An arginine on one strand of the target, a nuclear transport factor 2 family protein from Bacteroidota, was where the starting minibinder's strands, loops and helix came together. The structures and outcomes described here were all predicted by computation, and none came from a binding experiment.

Target sequence: MKKDIPQHKVEDLAIAIIPREKGDTPEAEDLWDTYIINLRDAPIKNVLINSRGYGEINGEKMKTTILRHYFEEIGPLHIAKIEPIQTKLFQITNEYWVSFSFDGYMYDKKYVFVRGSISEENFTTIPFINKKGVMIR

Starting binder: QNSAIDFGDVKVREISPNIYELILIDDDGDDKIFEAYAKLFAIRSGYKQARFERKSDNIATVELIQ

Co-folded model of the target and the binder:
């Protein structure tokens, strides 16, 4: 490489995990949805989101496959759905590593939902959607 | 010599000047995923463009273009 580029802080991007409406399918109580929220009044581009879980369930180490998601662009002040998440994974840590480009620079940030943190006691109102969930900014 | 560019769960290895191998950790990617990695890698490295070529389901080479 010609030169290392300094990392920039990510301040206007959030990850949220939101329960599904209780519905007529059995899976609705076993699955929530994950979202990325662009809180900046400008688009971000080339967005890569890697999710992984790690920890222990019943004393045995557990590590999920890394899942990768791509958005060519997320518009200003906009929420986008990433993937469903099984509620059984709330027993372990769930990490979302986000990378994107903005204004000619690359940014990244890890969002870590430590085991047990995805629960109703940690609910907040989620921007741009009429729902509550657990959010890290 | 290795500029540790560990972002998004990808390993990066320099093959020759301006040519790198990108190896996805743990799972496969598609062309859009590799294109995004290549673009972000070029931007982070201070280059204007990148070309990529798939070598396998989880490996691509990337040429950085000034």
């Amino acid at each position: 490489m010609k030169k290392d580029i300094p990392q920039h802080k990510v301040e206007d991007l959030a990850i949220a995990i939101i329960p599904r409406e209780k519905g007529d399918t059995p899976e609705a109580e076993d699955l929530w949805d994950t979202y990325i929220i662009n809180l900046r009044d400008a688009p971000i581009k080339n967005v890569l989101i890697n999710s992984r879980g790690y920890g222990e369930i019943n004393g045995e180490k557990m590590k999920t496959t890394i899942l990768r998601h791509y958005f060519e662009e997320i518009g200003p002040l906009h929420i986008a759905k990433i993937e469903p998440i099984q509620t059984k994974l709330f027993q372990i840590t769930n990490e979302y590593w986000v990378s994107f480009s903005f204004d000619g620079y690359m940014y990244d940030k890890k969002y870590v939902f430590v085991r047990g943190s995805i629960s109703e006691e940690n609910f907040t109102t989620i921007p741009f959607i009429n729902k509550k969930g657990v959010m890290i900014r | 010599q290795n500029s540790a560019i560990d972002f998004g769960d990808v390993k990066v290895r320099e093959i020759s000047p301006n040519i790198y191998e990108l190896i996805l950790i743990d799972d496969d990617g598609d062309d859009k995923i590799f294109e995004a990695y290549a673009k972000l890698f070029a931007i982070r490295s201070g280059y204007k463009q990148a070309r990529f070529e798939r070598k396998s389901d989880n490996i691509a080479t990337v040429e950085l273009i000034q």

That arginine, target R68, hydrogen-bonded with the backbone of binder D9 and I25, and binder Y37 linked it to target N50. Nearby, binder D9 formed a salt bridge with target R52. The binder's helix ran across target L48 and Y70 toward Y105 and M106. All edits were made in the binder.

## Round 1: Positions 15 and 27

I15->L/D27->T outperformed the starting design in silico and was carried forward. Binder D27, in a loop, had only grazed target I66 and R68. Threonine hydrogen-bonded to the I66 backbone and engaged R68 through both side chain and backbone. Position 15, on a strand, made no lasting contact, so threonine was the likelier contributor, though neither edit was tried alone.

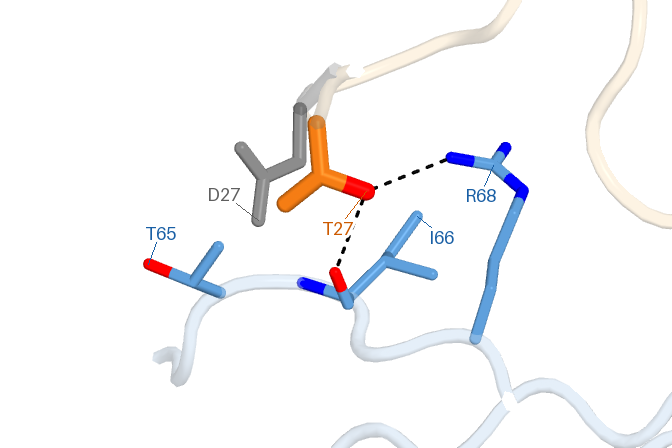
D27->T beside target T65, I66 and R68, with the old side chain gray, the new one orange and target residues blue. In every panel, a dashed line is a polar contact in that particular model; the text counts only contacts that most of the models share.

## Round 2: Position 40

L40->R underperformed badly in silico and was dropped. The helix leucine had rested against target N46, S99, F100, S101 and M106. The variant could not be placed reliably, presumably because a long, charged side chain fitted this uncharged patch poorly.

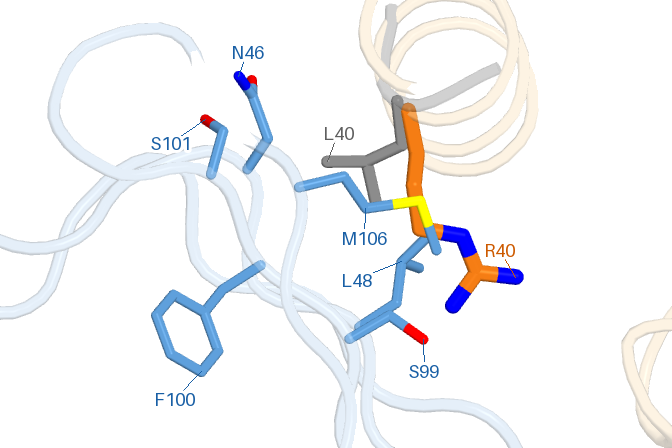
L40->R superimposed on the earlier pose, near target N46, L48, S99, F100, S101 and M106.

## Round 3: Position 19

I19->V came out level with the best design so far and was not kept. Neither side chain at this strand position engaged the target consistently.

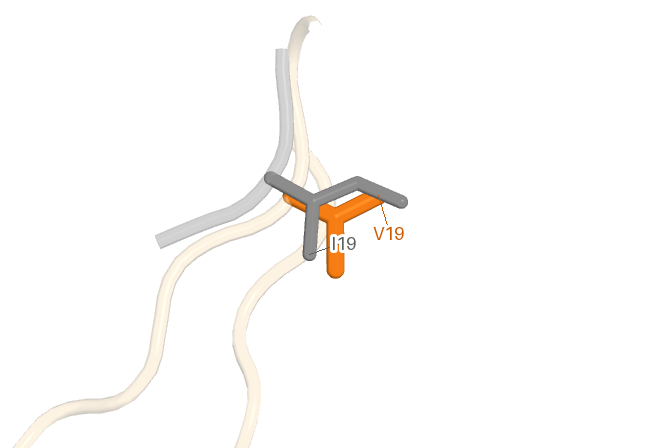
I19->V, with no target residue near enough to draw.

## Round 4: Positions 2 and 45

N2->A/S45->V made no appreciable difference in silico and was set aside. Loop position 2 and helix position 45 lacked stable target contacts before and after. Binder L40 recovered a contact with target L48, lost in round 1, to no evident benefit.

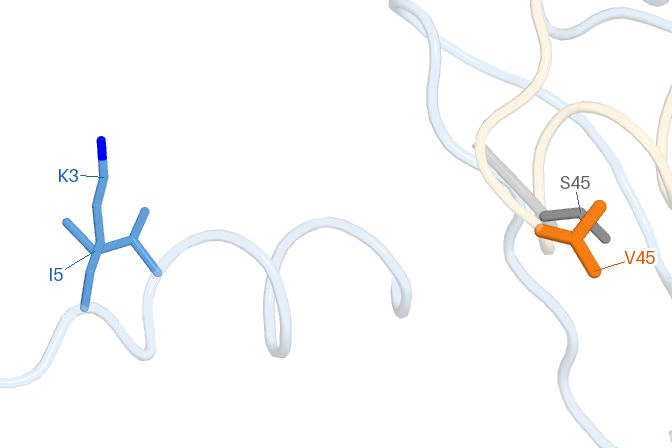
S45->V with target K3 and I5.

## Round 5: Positions 36 and 44

With A36->Q/R44->L, the design underperformed by a wide margin in silico, and both helix edits were discarded. Binder A36 had sat against target L48 and Y70, and binder R44 against target M106. No dependable pose emerged. Glutamine may have crowded the alanine's space, but losing R44 could also have been responsible.

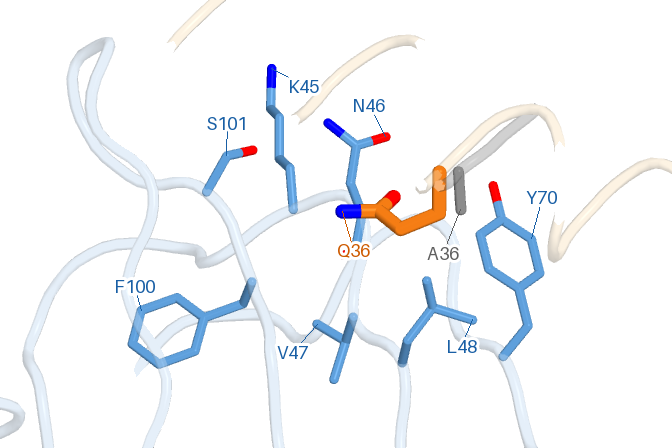
A36->Q overlaid on the earlier pose, among target residues including N46, L48 and Y70.

## Round 6: Position 2

N2->Q roughly tied the best design so far and was left behind. The longer amide found no steady partner from this loop, and binder L40 again picked up target L48 without apparent gain.

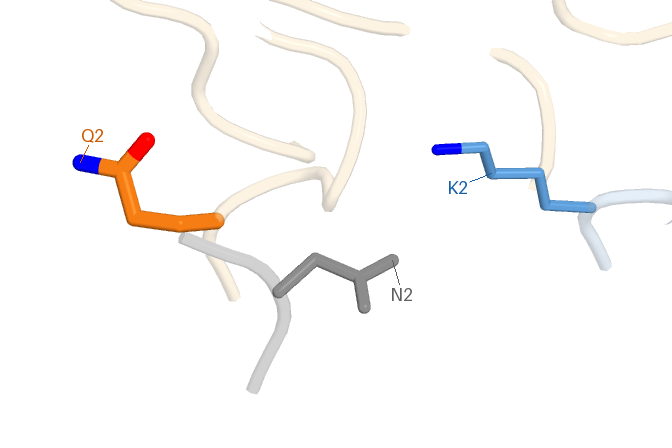
N2->Q with target K2.

## Round 7: Position 8

G8->L far outperformed the best design so far in silico and replaced it. The loop glycine had offered only a backbone hydrogen bond to target N50. Leucine kept that bond and laid its side chain against target W97, S99 and M106. Covering this largely nonpolar surface probably outweighed the contacts the binder's helix gave up with target L48 and S101.

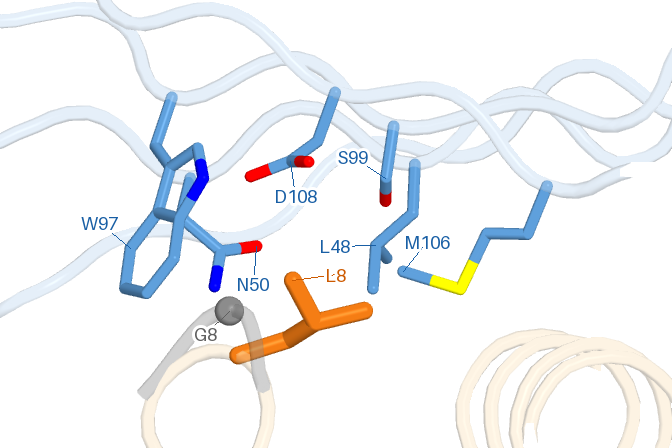
G8->L with target L48, N50, W97, S99, M106 and D108.

## Round 8: Position 28

D28->P left computed performance about the same and was not adopted. Neither residue held a target contact, and the loop seemed to tolerate proline's restricted backbone.

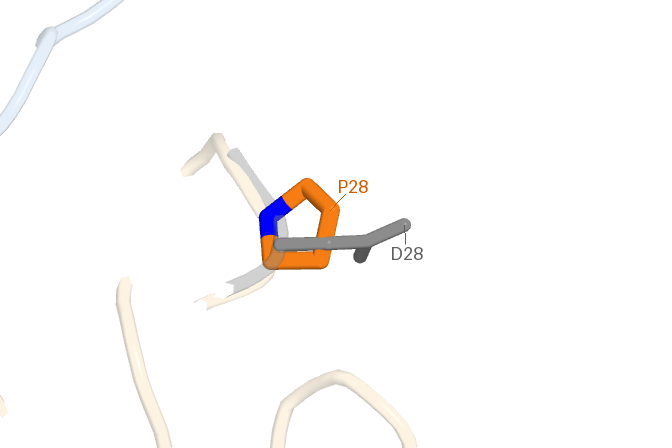
D28->P, with no target residue within drawing range.

## Round 9: Position 5

I5->V was neutral in silico, so isoleucine stayed. This position on the first strand had no persistent contact with the target in either form.

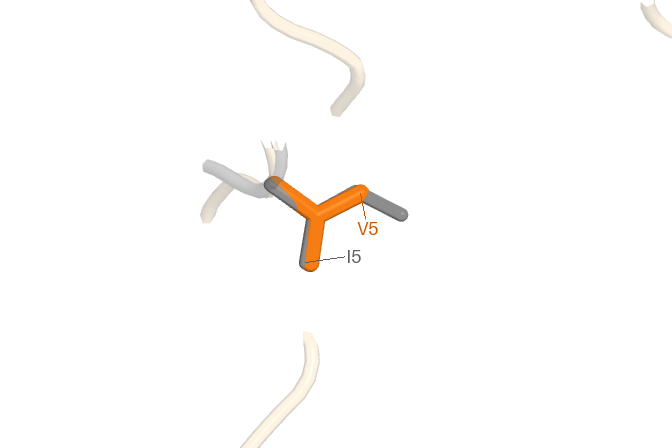
I5->V, with no target residue close enough to show.

## Round 10: Position 37

Y37->E heavily underperformed in silico and was rejected. From the helix, tyrosine had leaned on target L48 and R68 while hydrogen-bonding to N50 and R68. Glutamate retained the L48 contact and formed a salt bridge with R68, but lost the link to N50. Charge pairing was apparently a poor substitute for a ring against the arginine and a hydroxyl reaching both polar partners.

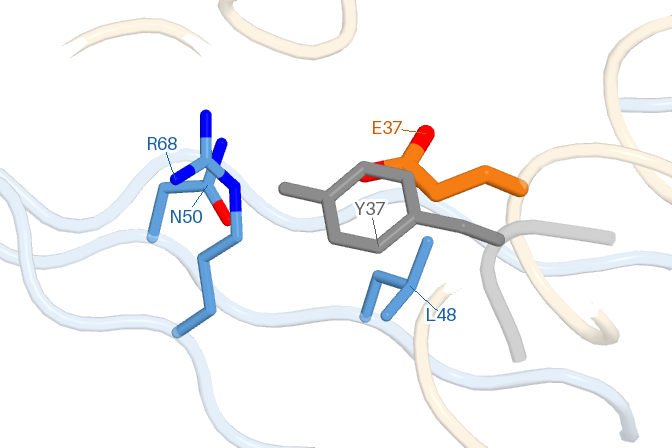
Y37->E with target L48, N50 and R68.

## Round 11: Positions 8 and 43

The pair L8->Y/I43->P underperformed severely in silico and went no further. Binder Y8 kept its contacts with target N50 and W97 and gained a hydrogen bond to target D108, but left S99 and M106. Binder P43 still met target M106 but lost Y105. Proline also lacks the backbone NH that helices use for hydrogen bonding, so either edit could have done the damage.

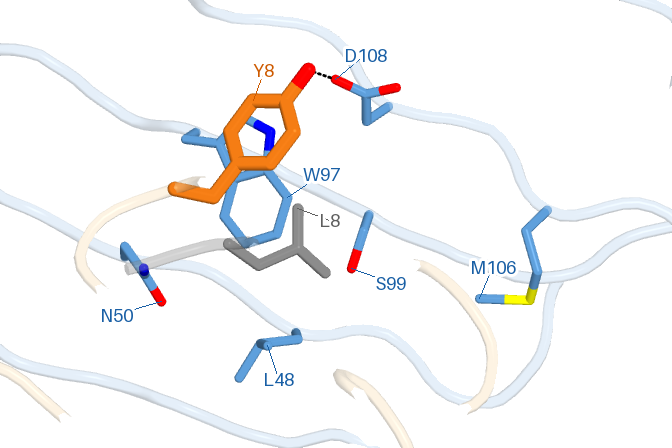
L8->Y with target L48, N50, W97, S99, M106 and D108.

## Round 12: Positions 9 and 25

In silico, D9->S/I25->V greatly underperformed the best design so far, which stood. At strand position 9, serine preserved contacts with target I66 and R68 but surrendered the R52 salt bridge, the N50 hydrogen bond and the W97 contact. In the loop, binder V25 kept its backbone bond to R68 and added contact with I66. That made the missing aspartate the stronger suspect.

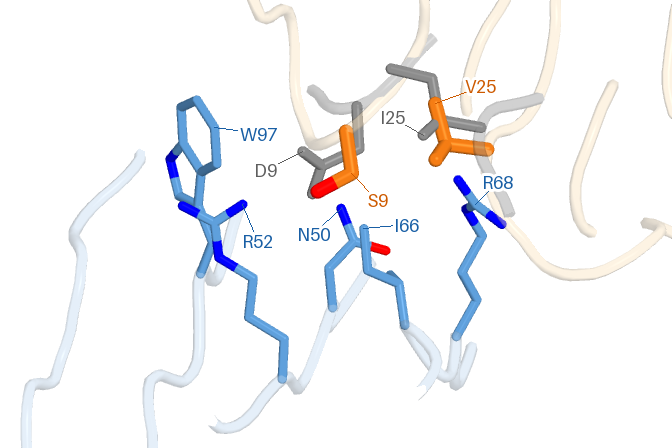
D9->S/I25->V with target N50, R52, I66, R68 and W97.

## Round 13: Positions 8 and 33

L8->T/I33->E underperformed sharply in silico and was discarded. Binder L8 had covered target W97, S99 and M106, while helix residue I33 lay against target R68. The variant's placement was too uncertain for new contacts to be read. Both edits made nonpolar interface positions polar, a plausible cost that could not be divided between them.

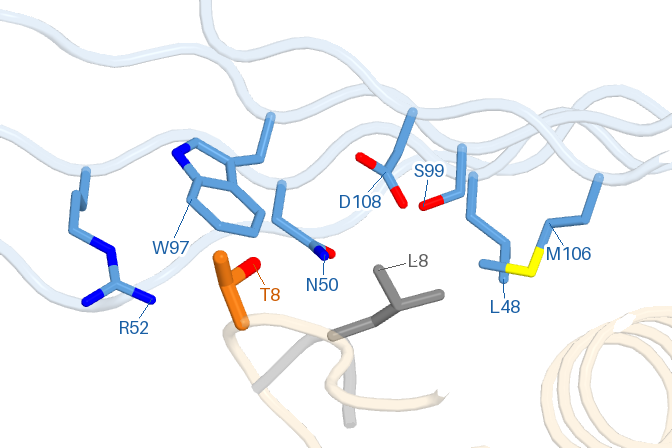
L8->T among target residues including N50, W97, S99 and M106.

## Round 14: Positions 27 and 37

T27->Y/Y37->W underperformed by a large margin in silico, and neither edit survived. Binder Y27 lost threonine's hydrogen bonds to target I66 and R68, and binder W37 held only target L48. The pose shifted, with binder A4 taking over from L8 at target N50 and W97. The larger rings may not have fitted around R68, though their separate effects remained unknown.

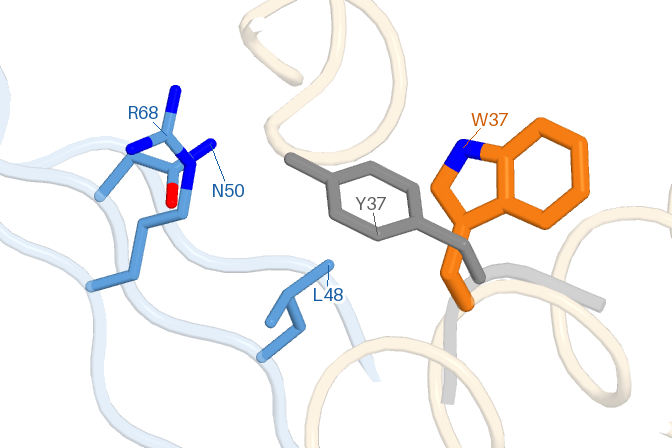
Y37->W with target L48, N50 and R68.

## Round 15: Positions 9, 28 and 36

D9->G/D28->P/A36->G underperformed in silico and was not retained. Binder G9 kept only the backbone bond to target R68, and binder G36 merely brushed target L48 and Y70. Binder P28 made no regular contact and had been neutral alone. As in round 12, losing the aspartate's links to target N50 and R52 was the probable cause.

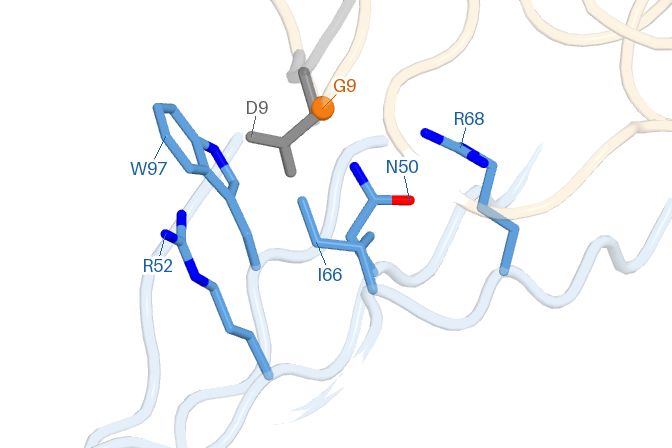
D9->G with target N50, R52, I66, R68 and W97.

## Round 16: Positions 18, 36 and 55

N18->D/A36->G/K55->Q outperformed the best design so far in silico, and all three edits were kept. Loop position 18 and strand position 55 had no sustained target contact, and glycine only skimmed target Y70 where alanine had packed. The contacts did not explain the gain.

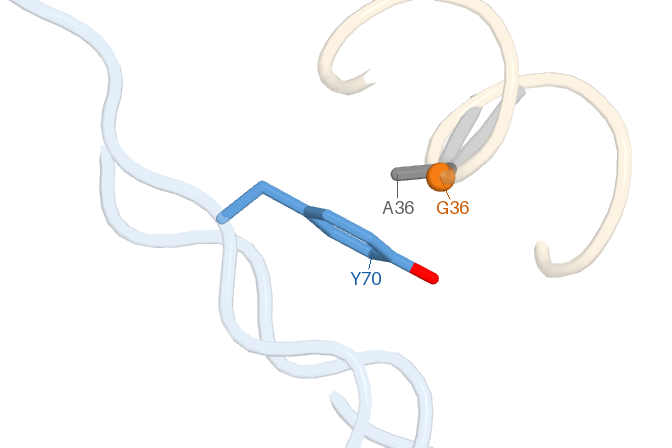
A36->G with target Y70.

## Round 17: Positions 8 and 33

With L8->M/I33->Y, the binder outperformed the best design so far in silico and took its place. Binder M8 left target M106 but kept W97 and S99, extended over L48, I49 and N50, and added a backbone hydrogen bond to R68. Binder Y33 retained the contacts isoleucine had by then with target R68 and H69, reached L48, and hydrogen-bonded to N50 and R68. Binder Y37 lost its bonds to that same pair, so the bridging role seemed to pass between tyrosines. Either edit, or both, could account for the improvement.

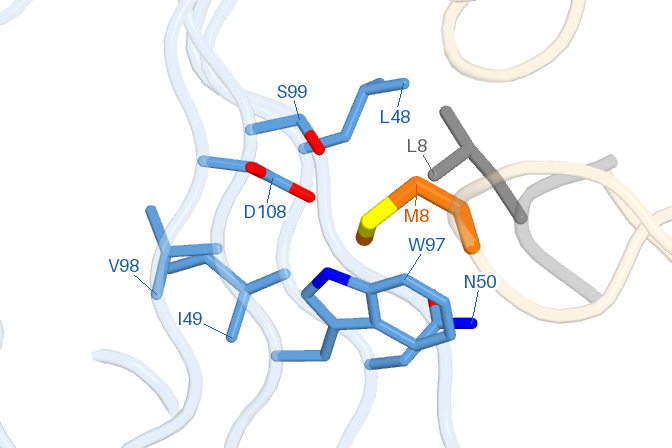
L8->M among target residues including L48, I49, N50, W97 and S99.

The round 17 design was the best overall. It carried G8->M/I15->L/N18->D/D27->T/I33->Y/A36->G/K55->Q, far outperformed the start in silico and had a confidently predicted interface.

Final binder: QNSAIDFMDVKVRELSPDIYELILIDTDGDDKYFEGYAKLFAIRSGYKQARFERQSDNIATVELIQ

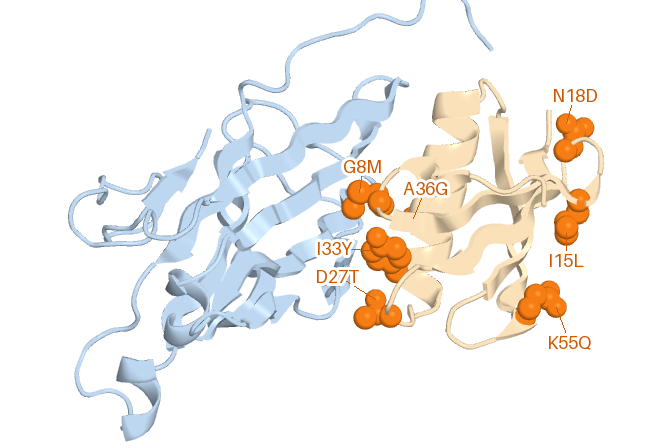
The final complex, with the target pale blue, the binder pale orange and side chains that differ from the start as orange spheres.

## What the predictions favored

Around target N50 and R68, the predictions favored a binder tyrosine hydrogen-bonding to both, from position 37 or 33. It was supported by aspartate at binder position 9, paired with target R52, and threonine at 27, bonded to target R68 and the I66 backbone. Toward target W97 and S99, they favored a flexible nonpolar side chain at binder position 8, leucine or methionine. At the helix's far end, they favored keeping binder L40, which met target M106 alongside I43 and R44.

The clearest things to avoid were arginine at binder position 40 and glutamate at 37, each strongly disfavored alone. Evidence from combined edits also argued, less directly, against shortening D9, putting threonine or tyrosine at 8, charging 33, adding bulk at 27, 36 or 37, or placing proline in the helix. Edits confined to positions without target contacts left predicted binding about where it was.